A glutamate in a loop of the target, a bacterial DM2 domain-containing protein, meets both chains of the starting antibody Fv.

Target sequence: MHAPVQPSTELGAVVGNDKLPRSQVISKVWDYIKSNNLQNPENKREIMADDKLKKVFGKDKVTMFEMNKHISAHVKS

Starting Fv: VH: QVQLVQSGAEVKKPGASVKVSCKAFGYNFLDHLMHWVRQAPGQGLEWVGWINPRNNITRYAQKFQGRVTMTRDTSISTAYMELSRLRSDDTAVYYCARLGFDIDSPLGGYWGQGTMVTVSS VL: DIQMTQSPSSVSASVGDRVTIACQASQSIDDYLNWYQQRPGKAPQLLIYKTSNLLSGVPSRFSGSGSGTDFTLTINSLQPEDFATYYCQQSEGFTYTFGGGTKLEIK

Predicted structure:
Amino acid sequence: MHAPVQPSTELGAVVGNDKLPRSQVISKVWDYIKSNNLQNPENKREIMADDKLKKVFGKDKVTMFEMNKHISAHVKS
Amino acid sequence: QVQLVQSGAEVKKPGASVKVSCKAFGYNFLDHLMHWVRQAPGQGLEWVGWINPRNNITRYAQKFQGRVTMTRDTSISTAYMELSRLRSDDTAVYYCARLGFDIDSPLGGYWGQGTMVTVSS
Amino acid sequence: DIQMTQSPSSVSASVGDRVTIACQASQSIDDYLNWYQQRPGKAPQLLIYKTSNLLSGVPSRFSGSGSGTDFTLTINSLQPEDFATYYCQQSEGFTYTFGGGTKLEIK
Repeated sequence: MHAPVQPSTELGAVVGNDKLPRSQVISKVWDYIKSNNLQNPENKREIMADDKLKKVFGKDKVTMFEMNKHISAHVKS
Repeated sequence: QVQLVQSGAEVKKPGASVKVSCKAFGYNFLDHLMHWVRQAPGQGLEWVGWINPRNNITRYAQKFQGRVTMTRDTSISTAYMELSRLRSDDTAVYYCARLGFDIDSPLGGYWGQGTMVTVSS
Repeated sequence: DIQMTQSPSSVSASVGDRVTIACQASQSIDDYLNWYQQRPGKAPQLLIYKTSNLLSGVPSRFSGSGSGTDFTLTINSLQPEDFATYYCQQSEGFTYTFGGGTKLEIK
């Protein structure tokens, strides 16, 4: 958890390009989601991707559980 | 009490565009999706799309992709649906509506009065 | 888009009858299925949300059931005011879709 990971270019547009612990990358993605109101108000477990998050998820909508999988695919140690 | 009030009936020629408005009352306009649904005379309900008023994100039914644009003006709690390159089979009543639900509570069941759009040569 | 297939397209029935309307989704929608009633000349009104939850004020003769892809609206002891068109509607996917409707007519 403390070992920093490098965000991809796509994820970096959301969380910045600094190496960070994985837990901080996840937290920054959630901060982005909340600050941009990207949860579906008709189903709050769903994330409705904007243009930046579409590049990370590869699709317009993901569940909270799917999201962590996509974030993990966009980081490297 | 929730109320959705739509603009008046429109008569258009094929190839034109129409923009229908829907003003929301009695709730926080930013907290709910606004849906648009149409119904041709004697036909069933057809979902057109939704807009999230808070962040302007939209989603359209595949059939309307490329011809419909949904917008809103948050200062007057008003949503808009614009349909371009009209053809005769776009003749319908167009409703704005709050649909759906959050967990075990309904968010839907509120419909505008409908706007008749007639497309004739 | 998730396709919603509703059957029958119309049904003739008498007051007091039990009527069952089926709705089938092209893929699982869990329990995100709603039922609407539309009387002639009126906007649709929500009857049932999330498969089986009656909206406040809806008579108990209406019930909904199902899960996944197969859903049913049942009206027990049909009343004169129940003659209307009924639509199912899925709210699970990116796009919402309505079934084609079932017109309930007096026999």

Structures and binding effects alike are computed here, so experiments might show something different. Antibody residues carry HC (heavy chain) or LC (light chain), and unlabelled residues are the target's. Numbering runs sequentially along each chain.

That glutamate, Glu42, initially hydrogen-bonds to HC His35 and LC Tyr96, while HC Leu33 rests against it and Pro41. Elsewhere, HC Trp50 lies on Met48 in a target strand, and CDR-L3 meets Asp60 and Lys61. Each candidate is made from and compared with the parent, the best design so far.

The first candidate combines HC L33V, H35G and R59Y with LC G93W, and is classed as affinity-reducing in the prediction. No reliable bound arrangement emerges. In the parent, HC Arg59 only grazes Asp60, as LC Gly93 does Lys61. Glycine cannot replace the histidine's hydrogen bond to Glu42, and valine has less reach than leucine, so weaker support for the glutamate is one possible cause.

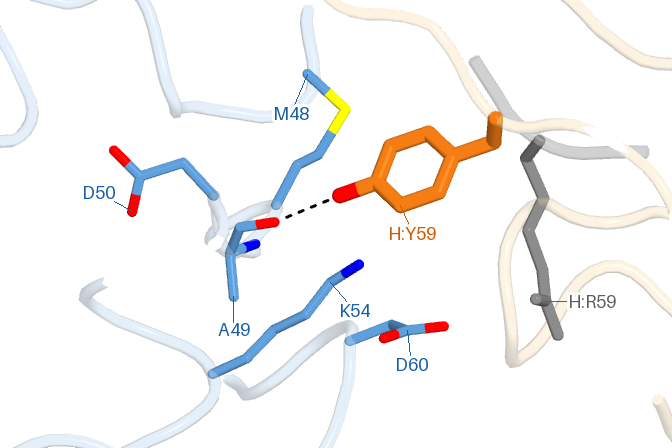
HC R59Y near Met48, Ala49, Asp50, Lys54 and Asp60, with the old side chain gray, the new one orange and target residues blue. In every panel, a dashed line is a polar contact in that particular model; the description keeps to bonds found in a majority of the models.

With HC R54N in place, predicted binding falls. The arginine in CDR-H2 lies against Asn37, and without it the Fv's placement becomes uncertain. Asparagine may be too short and polar to offer the same packing surface.

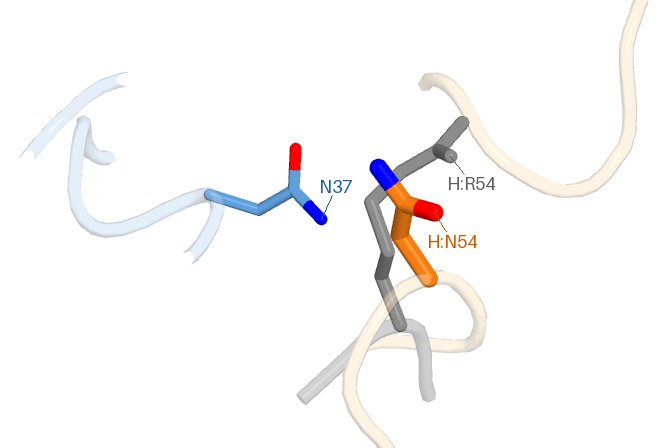
HC R54N beside Asn37.

For the variant carrying HC L33R, L99H and F101S with LC E92N, computed affinity decreases. All three original HC residues touch Glu42, the latter two only lightly, while LC Glu92 bonds through its backbone to Lys61 and sits near the like-charged Glu46. The charge changes look complementary, but might cost nonpolar cover around Glu42. The modelled complex is too uncertain to tell.

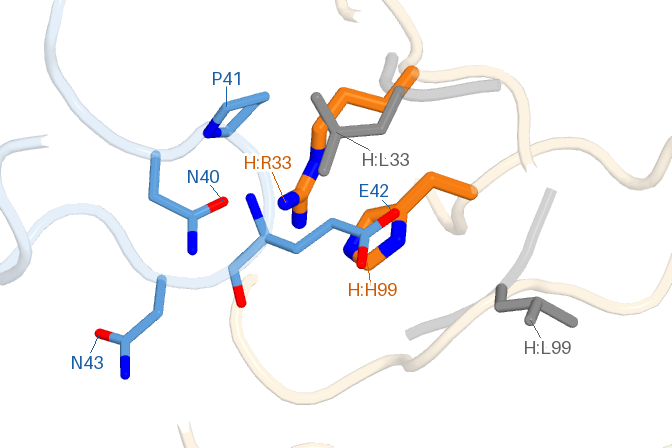
HC L33R and L99H laid onto the parent's pose, with Asn40, Pro41, Glu42 and Asn43.

The LC F94L candidate is predicted to be affinity-enhancing and becomes the parent. Leucine keeps the phenylalanine's contacts with Asp60 and Lys61 and adds Met48, suggesting that a smaller, branched side chain fits better here. The gain comes although LC Asp30 loses its salt bridge to Arg45 and LC Tyr32 lets go of Asn43.

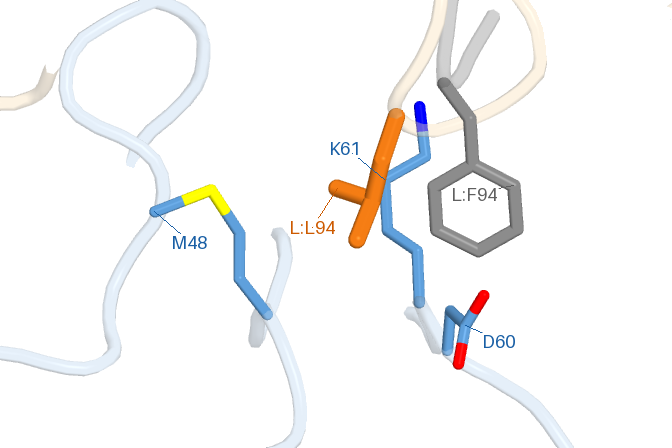
LC F94L with Met48, Asp60 and Lys61.

With HC R54Y and G100R and LC Y32R and Y96R in place, modelled binding falls. In the parent, HC Arg54 rests on Asn37, HC Gly100 brushes Glu42, and LC Tyr32 and LC Tyr96 hydrogen-bond to Glu46 and Glu42 respectively. The new contacts cannot be established. Arginines can pair with glutamates, but may not fit where these rings and the glycine sit.

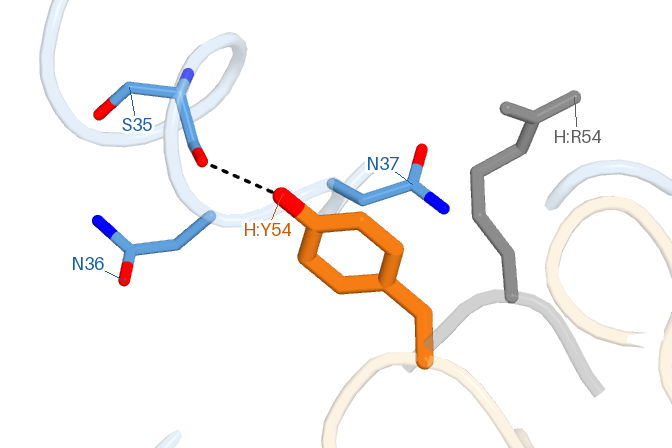
HC R54Y near Ser35, Asn36 and Asn37.

Expected affinity for the variant with HC I57F and LC S91Q, G93D and L94D decreases sharply, and no dependable complex is found. HC Ile57 only skims Leu38 in the parent, whereas LC Ser91 and LC Gly93 make backbone hydrogen bonds to Lys61. The aspartates plausibly repel Asp60, and one also removes the leucine that rests on Met48.

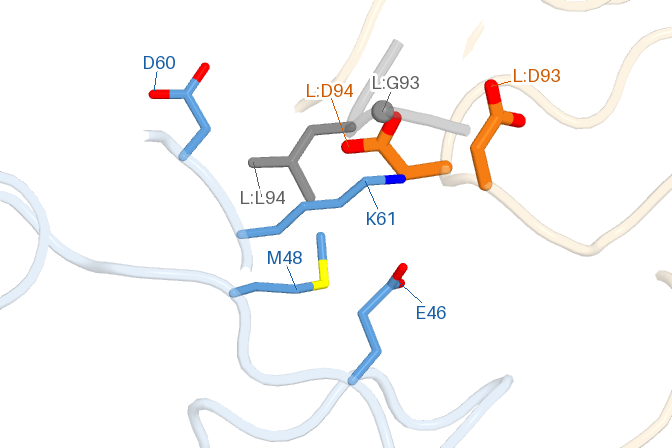
LC L94D and G93D with Glu46, Met48, Asp60 and Lys61.

HC M34I, G100N and I103V with LC T95P are together predicted to be strongly affinity-reducing. Contacts do not explain this: of the original residues, only HC Gly100 has even a light steady contact, with Glu42, and the candidate's binding mode is unresolved. Removing a glycine and adding a proline could alter loop shapes.

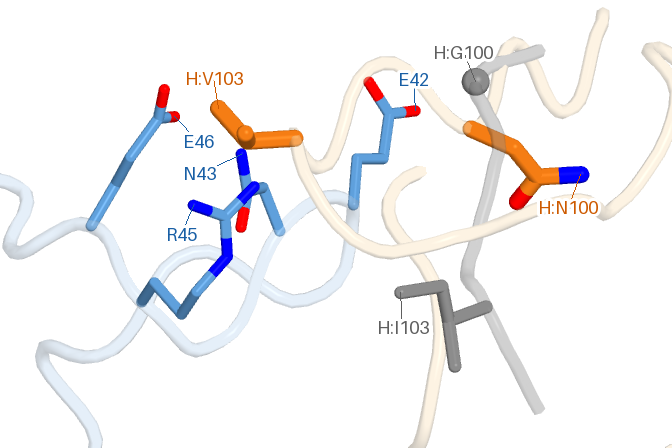
HC G100N and I103V laid onto the parent's pose, with Glu42, Asn43, Arg45 and Glu46.

With HC H35K and D102Q in place, computed binding falls and the Fv has no well-defined position. HC Asp102 has no lasting target contact in the parent, which casts suspicion on replacing HC His35. A flexible lysine may fail to reproduce the ring's hydrogen bond to Glu42, despite its favorable charge.

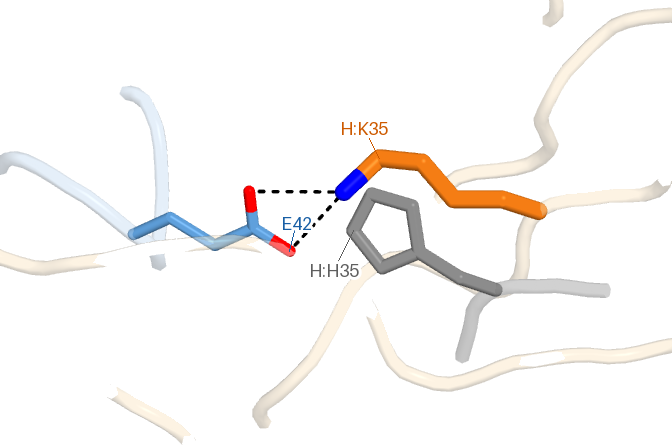
HC H35K beside Glu42.

The predicted affinity of the HC L33M, LC Y96N variant decreases, again without a trustworthy structure. Asparagine is probably too short to reach Glu42 as the tyrosine does, and methionine may sit differently from leucine on Pro41 and Glu42. Either substitution could be responsible.

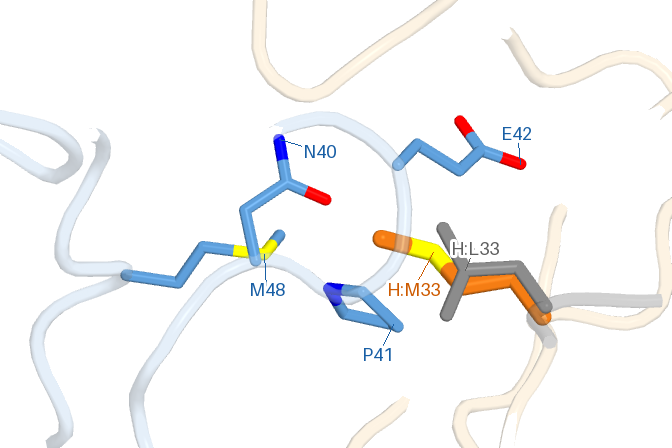
HC L33M with Asn40, Pro41, Glu42 and Met48.

The candidate pairing HC N52Y with HC F101S is classed by the prediction as affinity-enhancing, and both substitutions carry forward. HC Asn52 merely brushes Asn37, Pro41 and Met48, whereas the tyrosine settles against the latter two, nonpolar partners that suit a ring. HC position 101 only grazes Glu42 before and after, and LC Gly93 loses its bond to Lys61. The new packing may explain the gain, though neither substitution is tested alone.

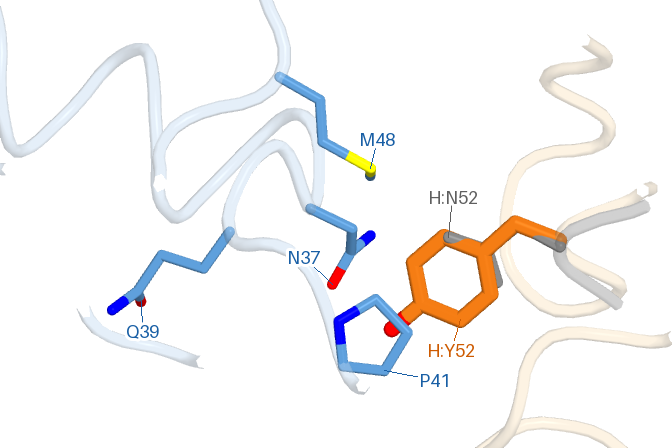
HC N52Y with Asn37, Gln39, Pro41 and Met48.

With HC S101R and D102H in place, predicted binding stays about level, and the parent is kept. Arginine adds a faint contact with Asn43 to the one with Glu42, but forms no salt bridge. Histidine gives up the aspartate's glancing contacts with Glu42, Asn43 and Arg45. Little seems to be gained or lost.

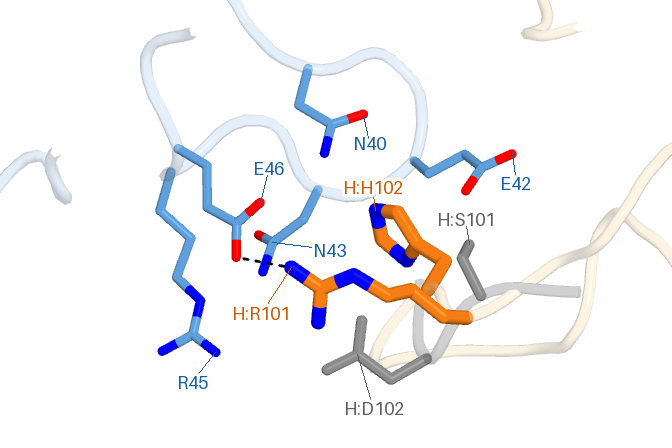
HC S101R and D102H with Asn40, Glu42, Asn43, Arg45 and Glu46.

The HC I57M variant's computed affinity increases greatly, making it the parent. Where isoleucine skims Leu38, methionine lies against Met48 and Asp50, and nearby HC Arg59 gains a salt bridge to Asp60. The longer, unbranched side chain appears to let CDR-H2 seat more closely.

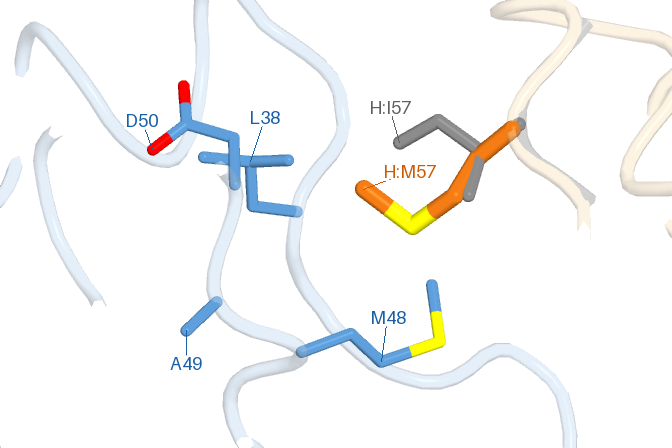
HC I57M with Leu38, Met48, Ala49 and Asp50.

HC G100I, D102L and I103D with LC T95R are predicted to be affinity-enhancing, and all carry forward. HC position 100 loses a backbone hydrogen bond to Glu42, but HC position 102, previously in slight contact, now bonds to that residue backbone to backbone and rests on Asn43. HC Asp103 trades the isoleucine's packing on Arg45 for Asn43 and Lys44, and hydrogen-bonds to the Lys44 backbone. LC Arg95 just reaches Asp60, where threonine has no stable contact, and LC Ser91 regains its bond to Lys61. A better fit of CDR-H3 along the target loop is a likely reason, but the credit belongs to the set.

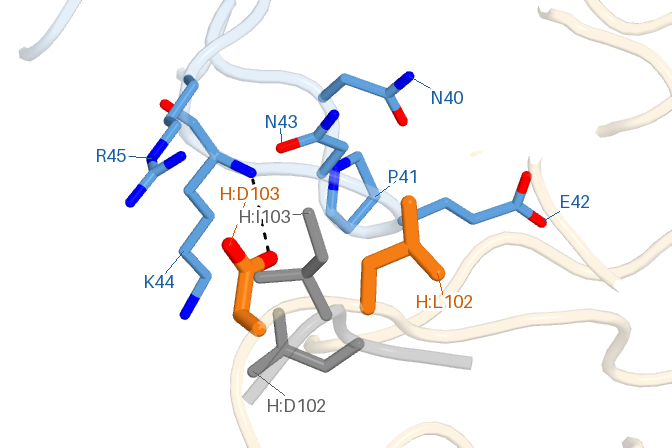
HC I103D and D102L along the target loop from Asn40 to Arg45.

With HC R54L in place, modelled binding stays roughly level, so the parent stands. Leucine rests on Asn37 as arginine does, and HC Ser101 gains a hydrogen bond to the Pro41 backbone. Alongside the loss with asparagine in an earlier parent, this suggests that packing matters more than charge here. Tyrosine, tried only with other substitutions, cannot be judged.

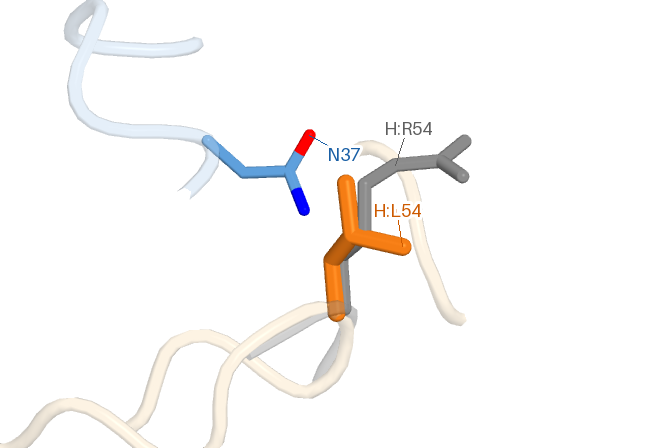
HC R54L beside Asn37.

For the variant with HC H35R and LC Y32K, S91I and L94K, predicted affinity decreases steeply. HC Arg35 and LC Lys32 replace hydrogen bonds with salt bridges to Glu42 and Glu46 respectively. LC Lys94 pairs with Asp60 but abandons Met48 and Lys61, and the backbone bond to Lys61 lost at LC position 91 is replaced by one from LC Gly93. The ion pairs may not repay the lost packing and the cost of stripping water from charged groups.

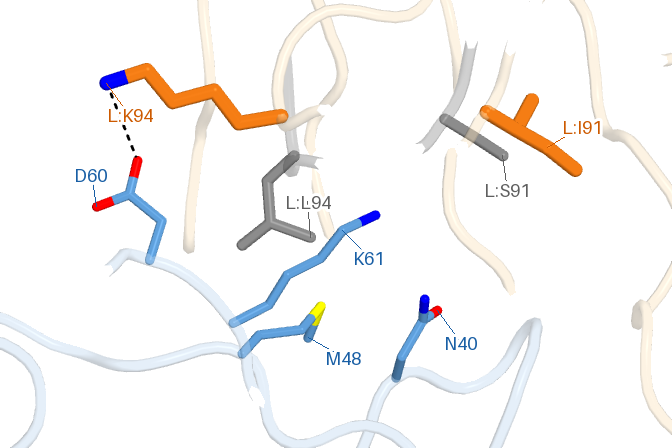
LC L94K and S91I with Asn40, Met48, Asp60 and Lys61.

The best design overall carries HC N52Y, I57M, G100I, F101S, D102L and I103D, with LC F94L and T95R. It is predicted to bind far better than the starting Fv, through a confidently modelled interface.

Final Fv: VH: QVQLVQSGAEVKKPGASVKVSCKAFGYNFLDHLMHWVRQAPGQGLEWVGWIYPRNNMTRYAQKFQGRVTMTRDTSISTAYMELSRLRSDDTAVYYCARLISLDDSPLGGYWGQGTMVTVSS VL: DIQMTQSPSSVSASVGDRVTIACQASQSIDDYLNWYQQRPGKAPQLLIYKTSNLLSGVPSRFSGSGSGTDFTLTINSLQPEDFATYYCQQSEGLRYTFGGGTKLEIK

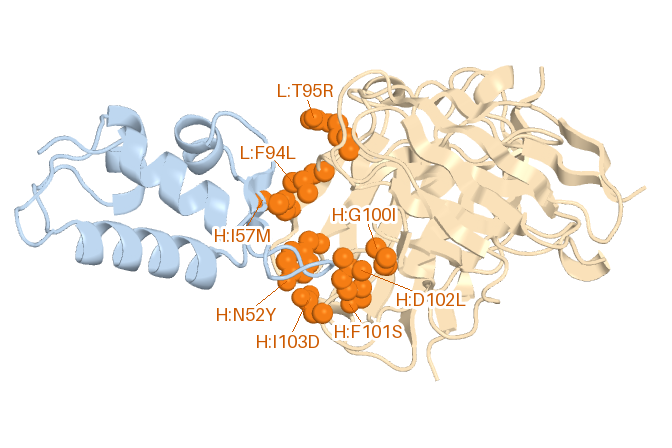
The final complex, with the target pale blue, the Fv pale orange and side chains that differ from the start as orange spheres.

The predictions favor a binder that surrounds Met48 and Pro41 with nonpolar and aromatic side chains: HC Leu33, HC Trp50, HC Tyr52, HC Met57 and LC Leu94. The last two have the clearest support, from single substitutions. For the target's glutamates, they favor neutral hydrogen-bond donors, with HC His35 and LC Tyr96 at Glu42 and LC Tyr32 at Glu46.

Around these, the favored design uses hydrogen bonds involving the backbone, linking HC Asn55 to Asn36 and Asn37, CDR-H3 to Glu42 and Lys44, and CDR-L3 to Lys61. HC Arg59 supplies a salt bridge to Asp60, and either arginine or leucine at HC position 54 can cover Asn37.

The predictions disfavor asparagine at that position. On the less direct evidence of combined substitutions, they also argue against shrinking the residues that hold Glu42, putting acids near Asp60, and exchanging fitted neutral side chains for lysine or arginine simply because the target offers an opposite charge.